Biochemist: Which surface does this nanobody cover on its target, a glutaredoxin domain-containing protein from Pentapetalae?

The target sequence is: MDRVRELASKKAAVIFTKSSCYMCHSITQLFYELGASPAVHELDKDAYGREMEWALRSMGCNPSVPAVFIGGKFVGSSKDVISLHVDGSLKQMLMAAKAIWF

The starting nanobody is: QVQLVESGGGLVQPGGSLRLSCVASGFTFSSYGYYIMGWFRQAPGKEREGLSRINNRASGSTSYSDSVKGRFTISRDNAKNTVYLQMNSLKPEDTAVYYCARRDLYSGSHEDEYYWGQGTQVTVSS

Modelled complex:
Amino acid sequence: MDRVRELASKKAAVIFTKSSCYMCHSITQLFYELGASPAVHELDKDAYGREMEWALRSMGCNPSVPAVFIGGKFVGSSKDVISLHVDGSLKQMLMAAKAIWF
Amino acid sequence: QVQLVESGGGLVQPGGSLRLSCVASGFTFSSYGYYIMGWFRQAPGKEREGLSRINNRASGSTSYSDSVKGRFTISRDNAKNTVYLQMNSLKPEDTAVYYCARRDLYSGSHEDEYYWGQGTQVTVSS
């Protein structure tokens, strides 16, 4: 099992990031505002970060970060998450995964 | 150690009001980290139901379940380390044990920590 799938399965909300990524910070803050507690994995601070970045790109994550998983399922990068938030689906996905109270 | 103690429950007539308090100890309400405080209730034979939440940020952003929106108001007093639930227009179906809770959304490497109070009984009956 690759490291991306392993880490993404350990919590209801998981975000792969890089330390210098502004949009990663913005998406993480959105999750906090929605009442979620995402696990944040910084690729640039992980020994396998390059391998994980390649894996995320091969899953269709463009740009490679932020890469968001909810309930162990790949959701997308910043544009996908923002789109889901605007139409209300993001909150519903988080509730279904029990990542937020309500 | 985080501890939460609820008070203000009791017997009230339909249409009445109650104000629940939740006094926190083992931490002070602050802007450090990211956490939410909330109110839940559990009626006999039912699952615990979330009612309202408020974050620890300067915005004090709140959220309510549809079952209590417009009737219940969550607030906090940082100086007293207290979270309140103002409950108006009470109905018999609001009868339950009410719980205060805290969830730490970001506290470094430790996540998904939940803290619960002991509960306070609210009974709405004529």
């Amino acid at each position: 099992m690759d490291r991306v799938r392993e880490l993404a399965s350990k919590k209801a909300a998981v975000i792969f990031t890089k330390s210098s990524c502004y949009m990663c910070h913005s998406i993480t803050q959105l999750f906090y505002e929605l009442g979620a507690s995402p696990a944040v994995h910084e690729l640039d601070k992980d020994a396998y970060g390059r391998e994980m970045e390649w894996a995320l790109r091969s899953m269709g994550c463009n740009p490679s970060v932020p890469a968001v998983f909810i309930g162990g399922k790949f959701v997308g990068s910043s544009k996908d998450v923002i789109s889901l938030h605007v139409d209300g689906s993001l909150k519903q996905m988080l509730m279904a995964a029990k990542a937020i109270w309500f | 150690q985080v501890q939460l103690v609820e008070s203000g429950g009791g017997l009230v007539q339909p249409g009445g009001s109650l104000r629940l308090s939740c006094v926190a100890s083992g931490f002070t309400f602050s802007s450090y980290g990211y956490y939410i405080m909330g109110w839940f209730r559990q009626a006999p034979g039912k699952e615990r139901e979330g009612l309202s939440r408020i974050n620890n940020r300067a915005s004090g952003s709140t959220s309510y379940s549809d079952s209590v929106k417009g009737r219940f108001t969550i607030s906090r007093d940082n100086a007293k380390n207290t979270v309140y639930l103002q409950m108006n227009s009470l109905k018999p179906e609001d009868t339950a044990v009410y719980y205060c809770a805290r969830r730490d959304l970001y506290s470094g490497s430790h996540e998904d920590e939940y803290y619960w109070g002991q509960g306070t009984q609210v009974t709405v009956s004529s």

Structural biologist: It covers a helix end bearing target Y32, E33 and L34, the following loop through S37, nearby K11, and the tail ending in W101 and F102. Numbering is sequential along each chain, with no antibody scheme. All the structures and binding effects we discuss are predicted, and none is measured.

Biochemist: Call the best design so far the parent sequence. What does the first trial, H110Y in CDR3, do?

Structural biologist: Computed binding goes up. The histidine has no stable partner, whereas tyrosine lies against target L7, K10, V14 and A39 and hydrogen-bonds to H41. Its larger ring and hydroxyl probably bridge a gap that histidine cannot. The backbones of binder G108 and S109 also gain hydrogen bonds to target V40 and K11, respectively. H110Y enters the parent sequence.

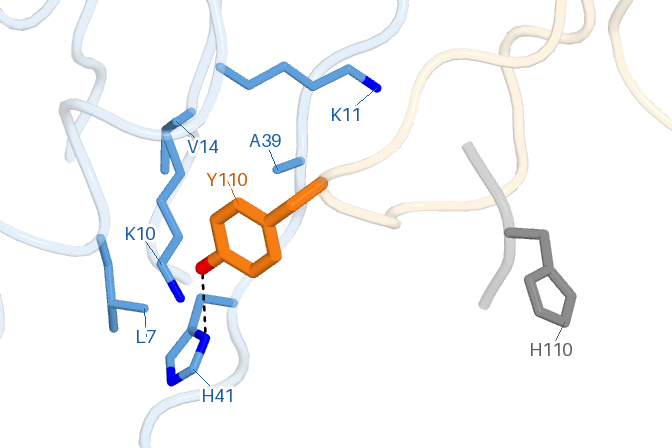
H110Y, with the old side chain in gray, the new one in orange, and target L7, K10, K11, V14, A39 and H41 in blue. Here and below, any dashes link polar atoms that lie close in one sampled model; the discussion ignores those that don't recur across predictions.

Biochemist: What about Y110T+D112R, in the same loop?

Structural biologist: The calculation strongly disfavors it. Threonine keeps none of the tyrosine's contacts, and the neighboring backbone hydrogen bonds disappear. Binder D112 had a salt bridge to target K11, which a positively charged arginine cannot make. Either substitution could account for much of the drop.

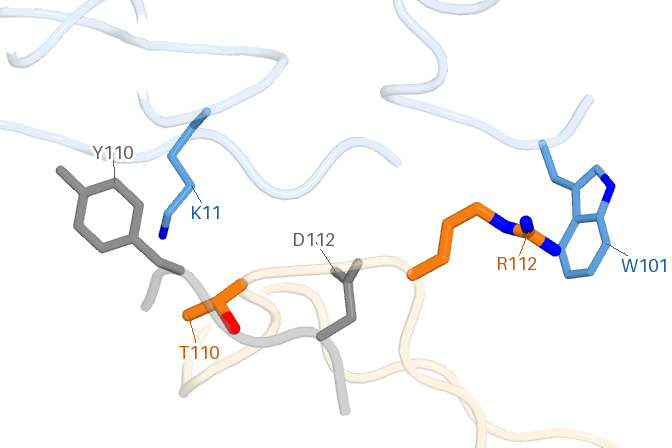
Y110T+D112R, shown with target K11 and W101.

Biochemist: How does Y32D+I36Y+S109D fare?

Structural biologist: Computed binding goes up sharply, and all three are carried forward. In CDR1, binder position 32 has no lasting contact either way, while position 36 trades packing against target W101 for G35. In CDR3, D109 keeps the serine's backbone hydrogen bond to target K11.

Elsewhere, binder S65 meets target F102 and binder Y114 hydrogen-bonds to W101. Binder R53 and A101 stop packing against that tryptophan, and R103 loses its bond to target A99. The tail may be seated better overall, but no single substitution can take the credit.

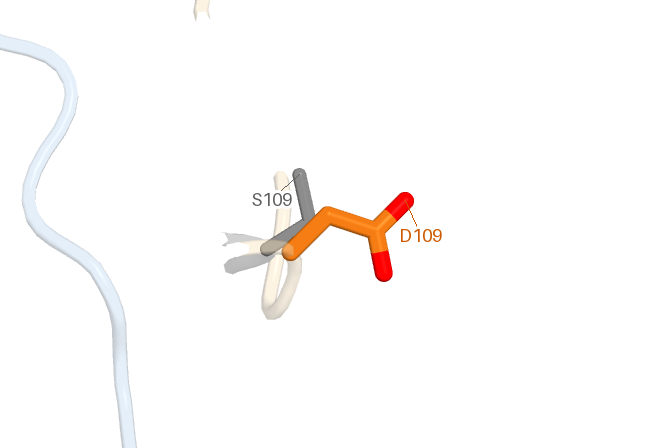
The S109D substitution, with no target residue near enough to draw.

Biochemist: And S107R+Y110D+E111F, all in CDR3?

Structural biologist: Computed binding goes down a long way. Aspartate gives up the tyrosine's contacts with target L7, K10, A39 and H41, and the salt bridge from binder D112 to target K11 breaks. Little comes in return: the new arginine only grazes target S37, and phenylalanine loses the glutamate's faint contact with K11.

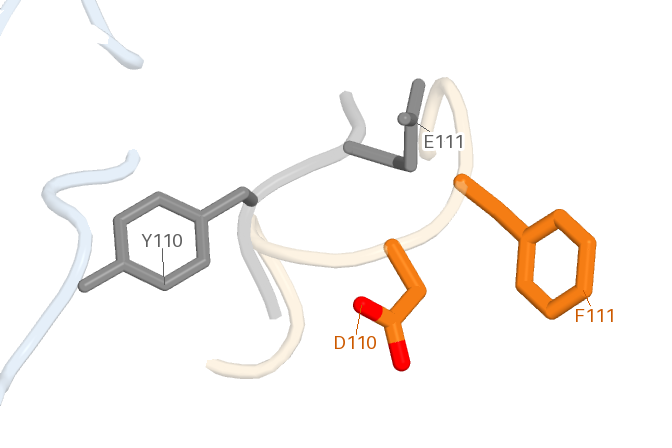
Y110D+E111F, with no target residue within drawing range.

Biochemist: What happens with L105G+D112E?

Structural biologist: This CDR3 pair is disfavored by the calculation. Leucine rests against target Y32, G35 and S37, with a backbone hydrogen bond to S37, while glycine merely skims that surface. Glutamate keeps the aspartate's charge but misses the salt bridge to target K11. Binder Y35 and Y36 gain contacts with target Y32 as binder Y106 loses its own, apparently without making up the difference.

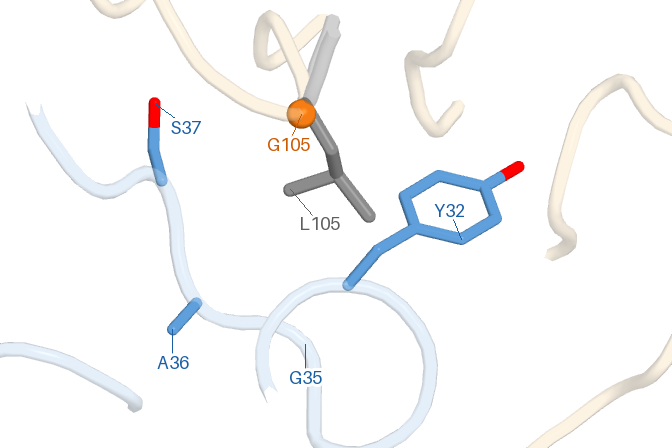
L105G beside target Y32, G35, A36 and S37.

Biochemist: What does R53V+Y110M do?

Structural biologist: Computed binding goes down steeply. In the parent sequence, R53 of CDR2 hydrogen-bonds to the backbone of target L34 and lies against G35 and F102. Valine lacks that reach and donor group, and methionine lacks the ring and hydroxyl of Y110. The variant cannot be placed reliably on the target, so its contacts are unknown.

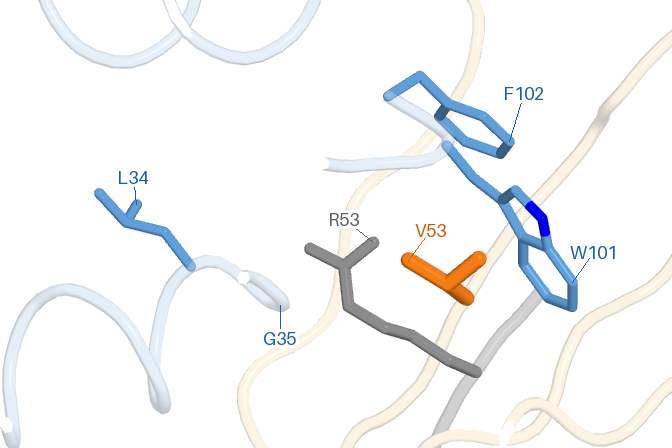
R53V with target L34, G35, W101 and F102.

Biochemist: How about R103K+D109E+Y114V in CDR3?

Structural biologist: It is heavily disfavored by the calculation. Lysine settles against target W101 where arginine made only light contacts, and valine loses the tyrosine's hydrogen bond to W101. Position 109 exchanges its backbone bond to target K11 for packing against H41. The loop seems to rearrange: binder Y106 and S107 find new partners, but Y106 leaves target Y32, L105 loses its bond to target S37, and framework S65 leaves target F102. New contacts need not repay those they displace.

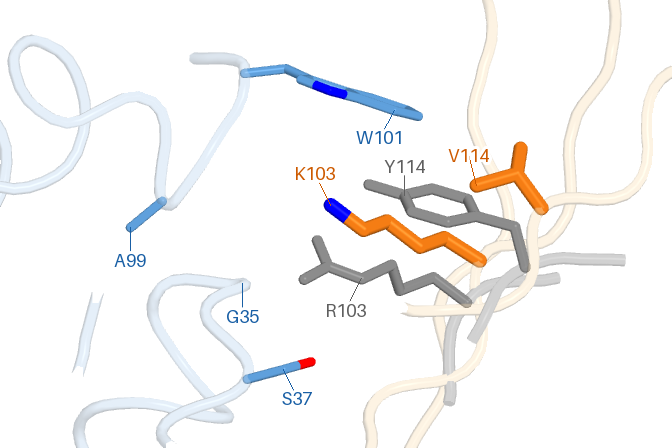
R103K+Y114V with target G35, S37, A99 and W101.

Biochemist: What is the result for S107E+Y110A?

Structural biologist: Computed binding goes down substantially. Position 107 has no steady partner as serine or glutamate. Alanine loses the tyrosine's packing and its hydrogen bond to target H41, which is the likelier cause, although the added negative charge could contribute.

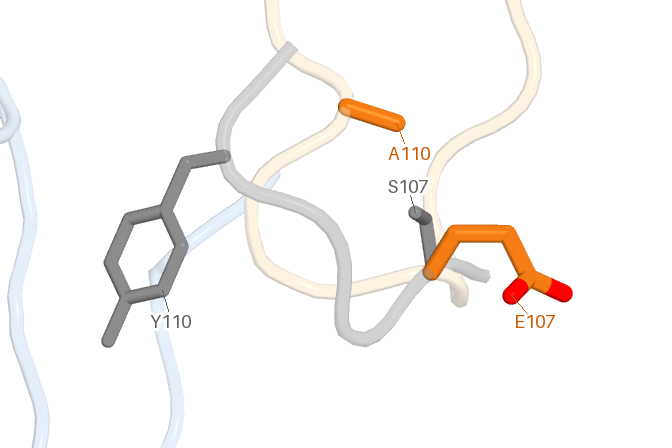
S107E+Y110A, with no target residue close enough to appear.

Biochemist: And D104N+Y106M, also in CDR3?

Structural biologist: The calculation favors it, and both join the parent sequence. The direct contacts hardly change: position 104 still brushes target S37, and methionine lies against target Y32 as tyrosine did. However, binder R103 now hydrogen-bonds to the backbone of target G35 and A99. Removing the adjacent negative charge may free that arginine, though this trial does not separate the substitutions.

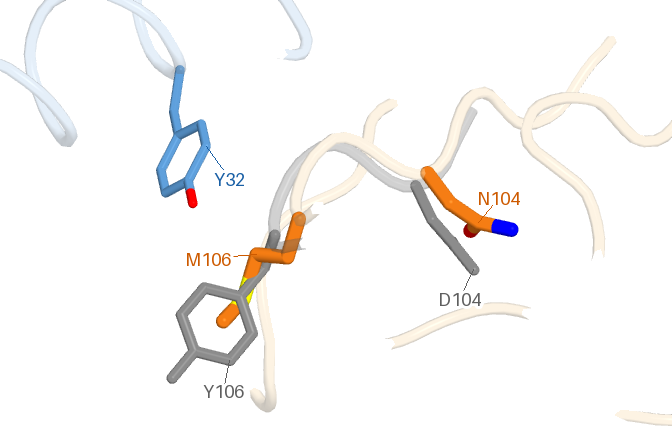
D104N+Y106M, shown with target Y32.

Biochemist: What does N104R do alone?

Structural biologist: Computed binding goes down. Asparagine and arginine both make only glancing contact with target S37, so the contacts do not explain the result.

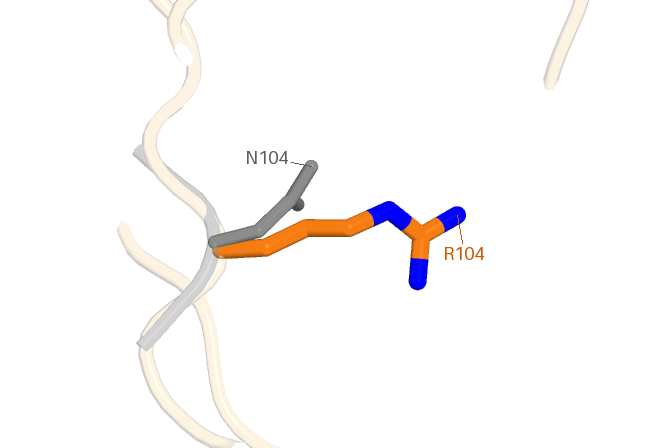
N104R, with no target residue near enough to show.

Biochemist: How does R53D fare in CDR2?

Structural biologist: It is strongly disfavored by the calculation. The arginine here hydrogen-bonds to the backbone of target L34 and F102 while lying against G35 and F102. Aspartate is short, negative and unable to donate those bonds, so it probably suits these backbone oxygens poorly. No dependable bound arrangement emerges for the variant.

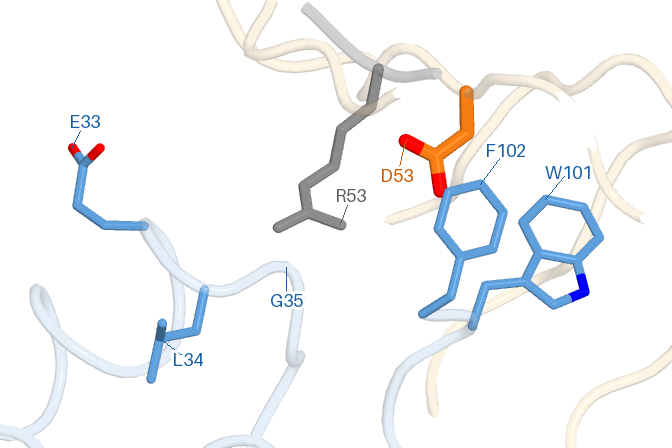
R53D with target E33, L34, G35, W101 and F102.

Biochemist: What about R103K+E113K in CDR3?

Structural biologist: Computed binding goes down. Lysine at 103 loses the arginine's hydrogen bonds to target G35 and A99 and only grazes S37. At 113, the glutamate's marginal contacts with target K11 and S37 vanish.

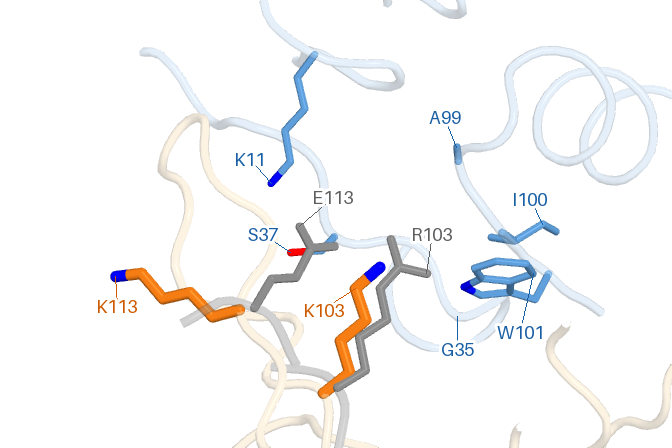
R103K+E113K with target K11, G35, S37, A99, I100 and W101.

Biochemist: And R103K by itself?

Structural biologist: That is also disfavored by the calculation. The same hydrogen bonds disappear, so their loss does not require E113K. Lysine preserves the charge, which suggests that arginine's broad, branched group of donors is what lets it span the target's loop and tail.

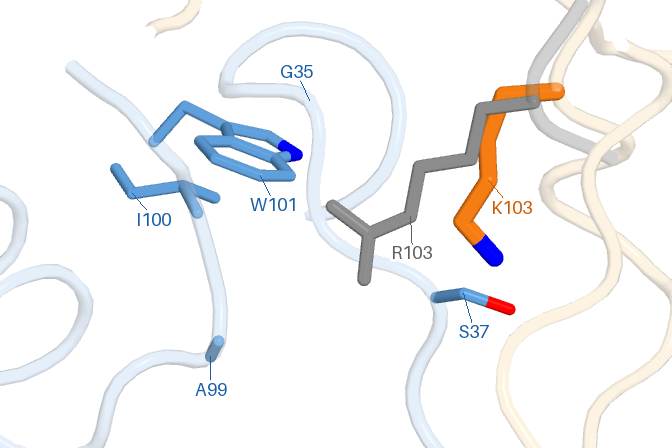
R103K beside target G35, S37, A99, I100 and W101.

Biochemist: What does R103M give?

Structural biologist: Computed binding goes down sharply. Methionine is long but offers neither charge nor donors for the backbone of target G35 and A99. With no trustworthy placement for the variant, I can only infer that lysine's milder penalty reflects some value in keeping a charged, polar tip.

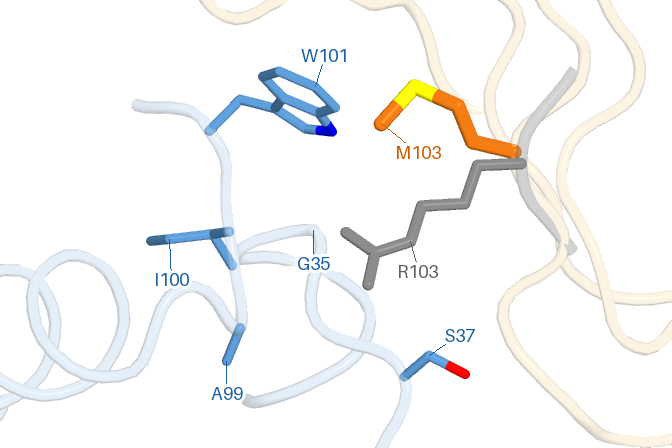
R103M with target G35, S37, A99, I100 and W101.

Biochemist: How does R103K+M106Y+Y114V compare with the parent sequence?

Structural biologist: The calculation disfavors it by a wide margin. Lysine and valine both lean on target W101, but the hydrogen bonds from R103 and Y114 are gone. Position 106 leaves target Y32 and bonds through its backbone to K11. Despite new contacts from binder Y36, S107 and G108, L105 loses its bond to target S37 and S65 leaves target F102. The drop exceeds that of R103K alone, implicating one or both of the other substitutions.

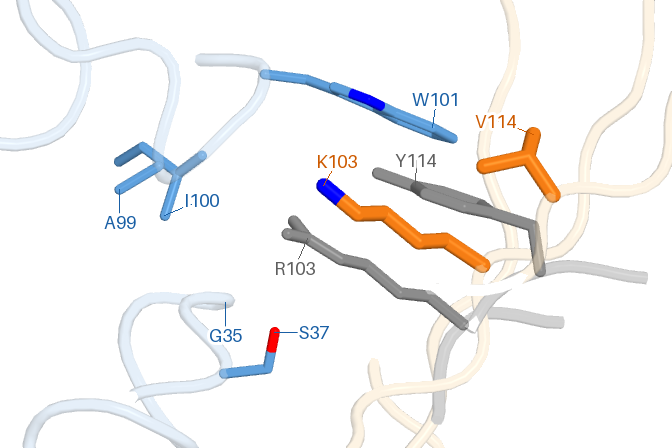
R103K+Y114V alongside target G35, S37, A99, I100 and W101.

Biochemist: What happens with R57S in CDR2?

Structural biologist: Computed binding goes down. Arginine only brushes target E33, and serine has no steady contact. Opposite charges can attract without close packing, which may explain the cost. Binder R103 also loses its bond to target A99, so the effect could be partly indirect.

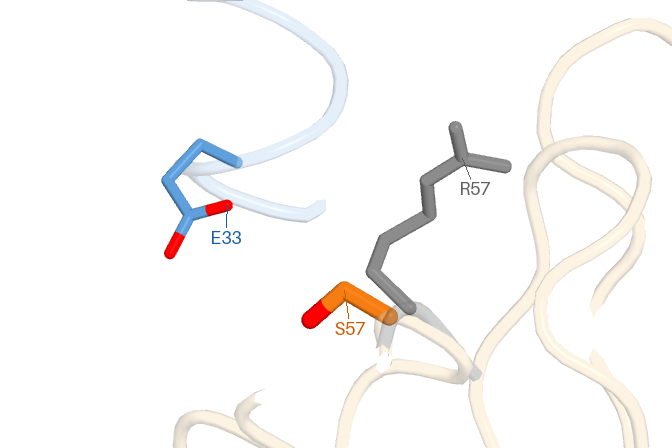
R57S, shown with target E33.

Biochemist: And S31D+L105F+M106Y?

Structural biologist: This combination is strongly disfavored by the calculation. In the parent sequence, S31 of CDR1 has no stable partner, while L105 and M106 both rest against target Y32. Adjacent aromatic rings might crowd that spot, but the modelled complex is too uncertain to show it.

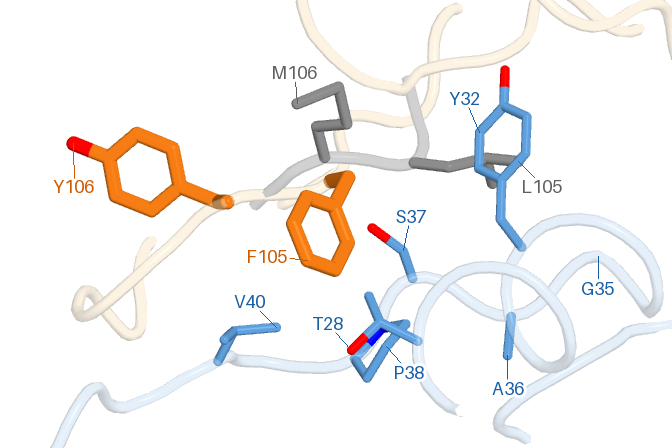
L105F+M106Y with target T28, Y32, G35, A36, S37, P38 and V40.

Biochemist: What about Y36N+L105T?

Structural biologist: Computed binding goes down greatly. Binder Y36 had covered target G35, and L105 had fitted against target Y32 and S37. Smaller, polar replacements probably cover that surface less well, although the variant has no reliable placement to inspect.

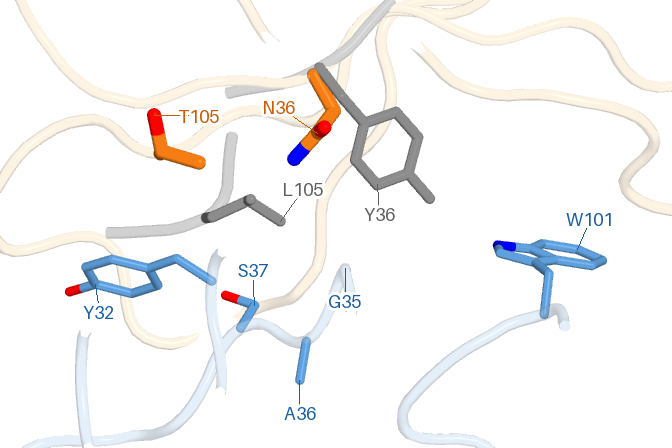
Y36N+L105T with target Y32, G35, A36, S37 and W101.

Biochemist: How does L105P+E113K fare?

Structural biologist: The calculation heavily disfavors it. Proline restricts the backbone and lacks an amide hydrogen, so it could disrupt the leucine's backbone bond to target S37. E113K puts a positive charge where glutamate had grazed target K11. Both explanations are inferences, since the variant's position on the target is unresolved.

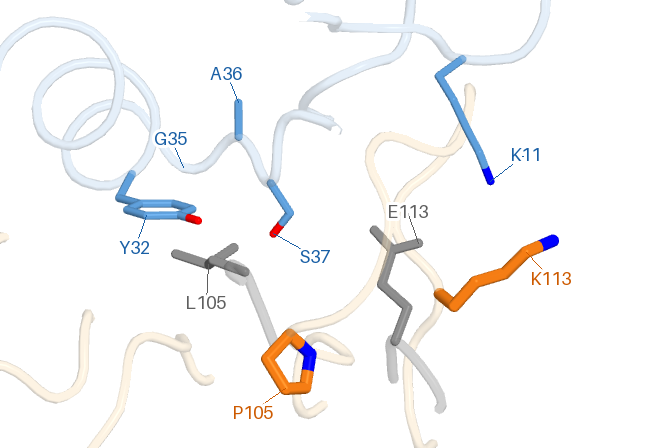
L105P+E113K with target K11, Y32, G35, A36 and S37.

Biochemist: Which design is best overall?

Structural biologist: The one carrying Y32D+I36Y+D104N+Y106M+S109D+H110Y. Its computed binding is far above that of the start, and its interface is predicted with confidence.

Its sequence is: QVQLVESGGGLVQPGGSLRLSCVASGFTFSSDGYYYMGWFRQAPGKEREGLSRINNRASGSTSYSDSVKGRFTISRDNAKNTVYLQMNSLKPEDTAVYYCARRNLMSGDYEDEYYWGQGTQVTVSS

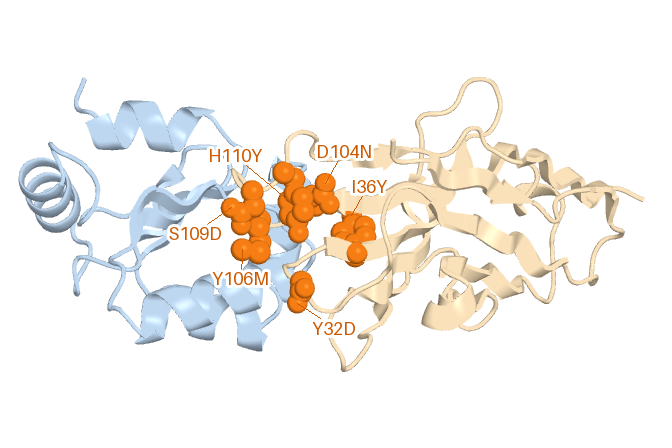
The whole final complex, with the target in pale blue, the binder in pale orange, and side chains that differ from the start as orange spheres.

Biochemist: So what does this target want from a binder?

Structural biologist: The predictions favor hydrogen-bond donors that reach its exposed backbone. The clearest cases are binder R53, bonding to target L34 and F102, and binder R103, bonding to target G35 and A99. They also favor flexible hydrophobic side chains, L105 and M106, against target Y32, though neither position is varied alone.

Around these, binder Y36 covers target G35, and binder F40, Y114 and W116 meet target W101. Binder Y34 and N55 hydrogen-bond to target E33, but no trial probes them. Tyrosine at binder 110 is favored over histidine, and every combination replacing it fares much worse in the calculation, although its contacts are not among the steady ones in the final model.

The predictions argue against replacing the binder's arginines at 53, 57 or 103, even with lysine at 103, and against arginine at 104. With less certainty, because those substitutions come in groups, they favor keeping leucine at 105 and tyrosine at 114, whose hydrogen bond to target W101 a small hydrophobic side chain cannot supply.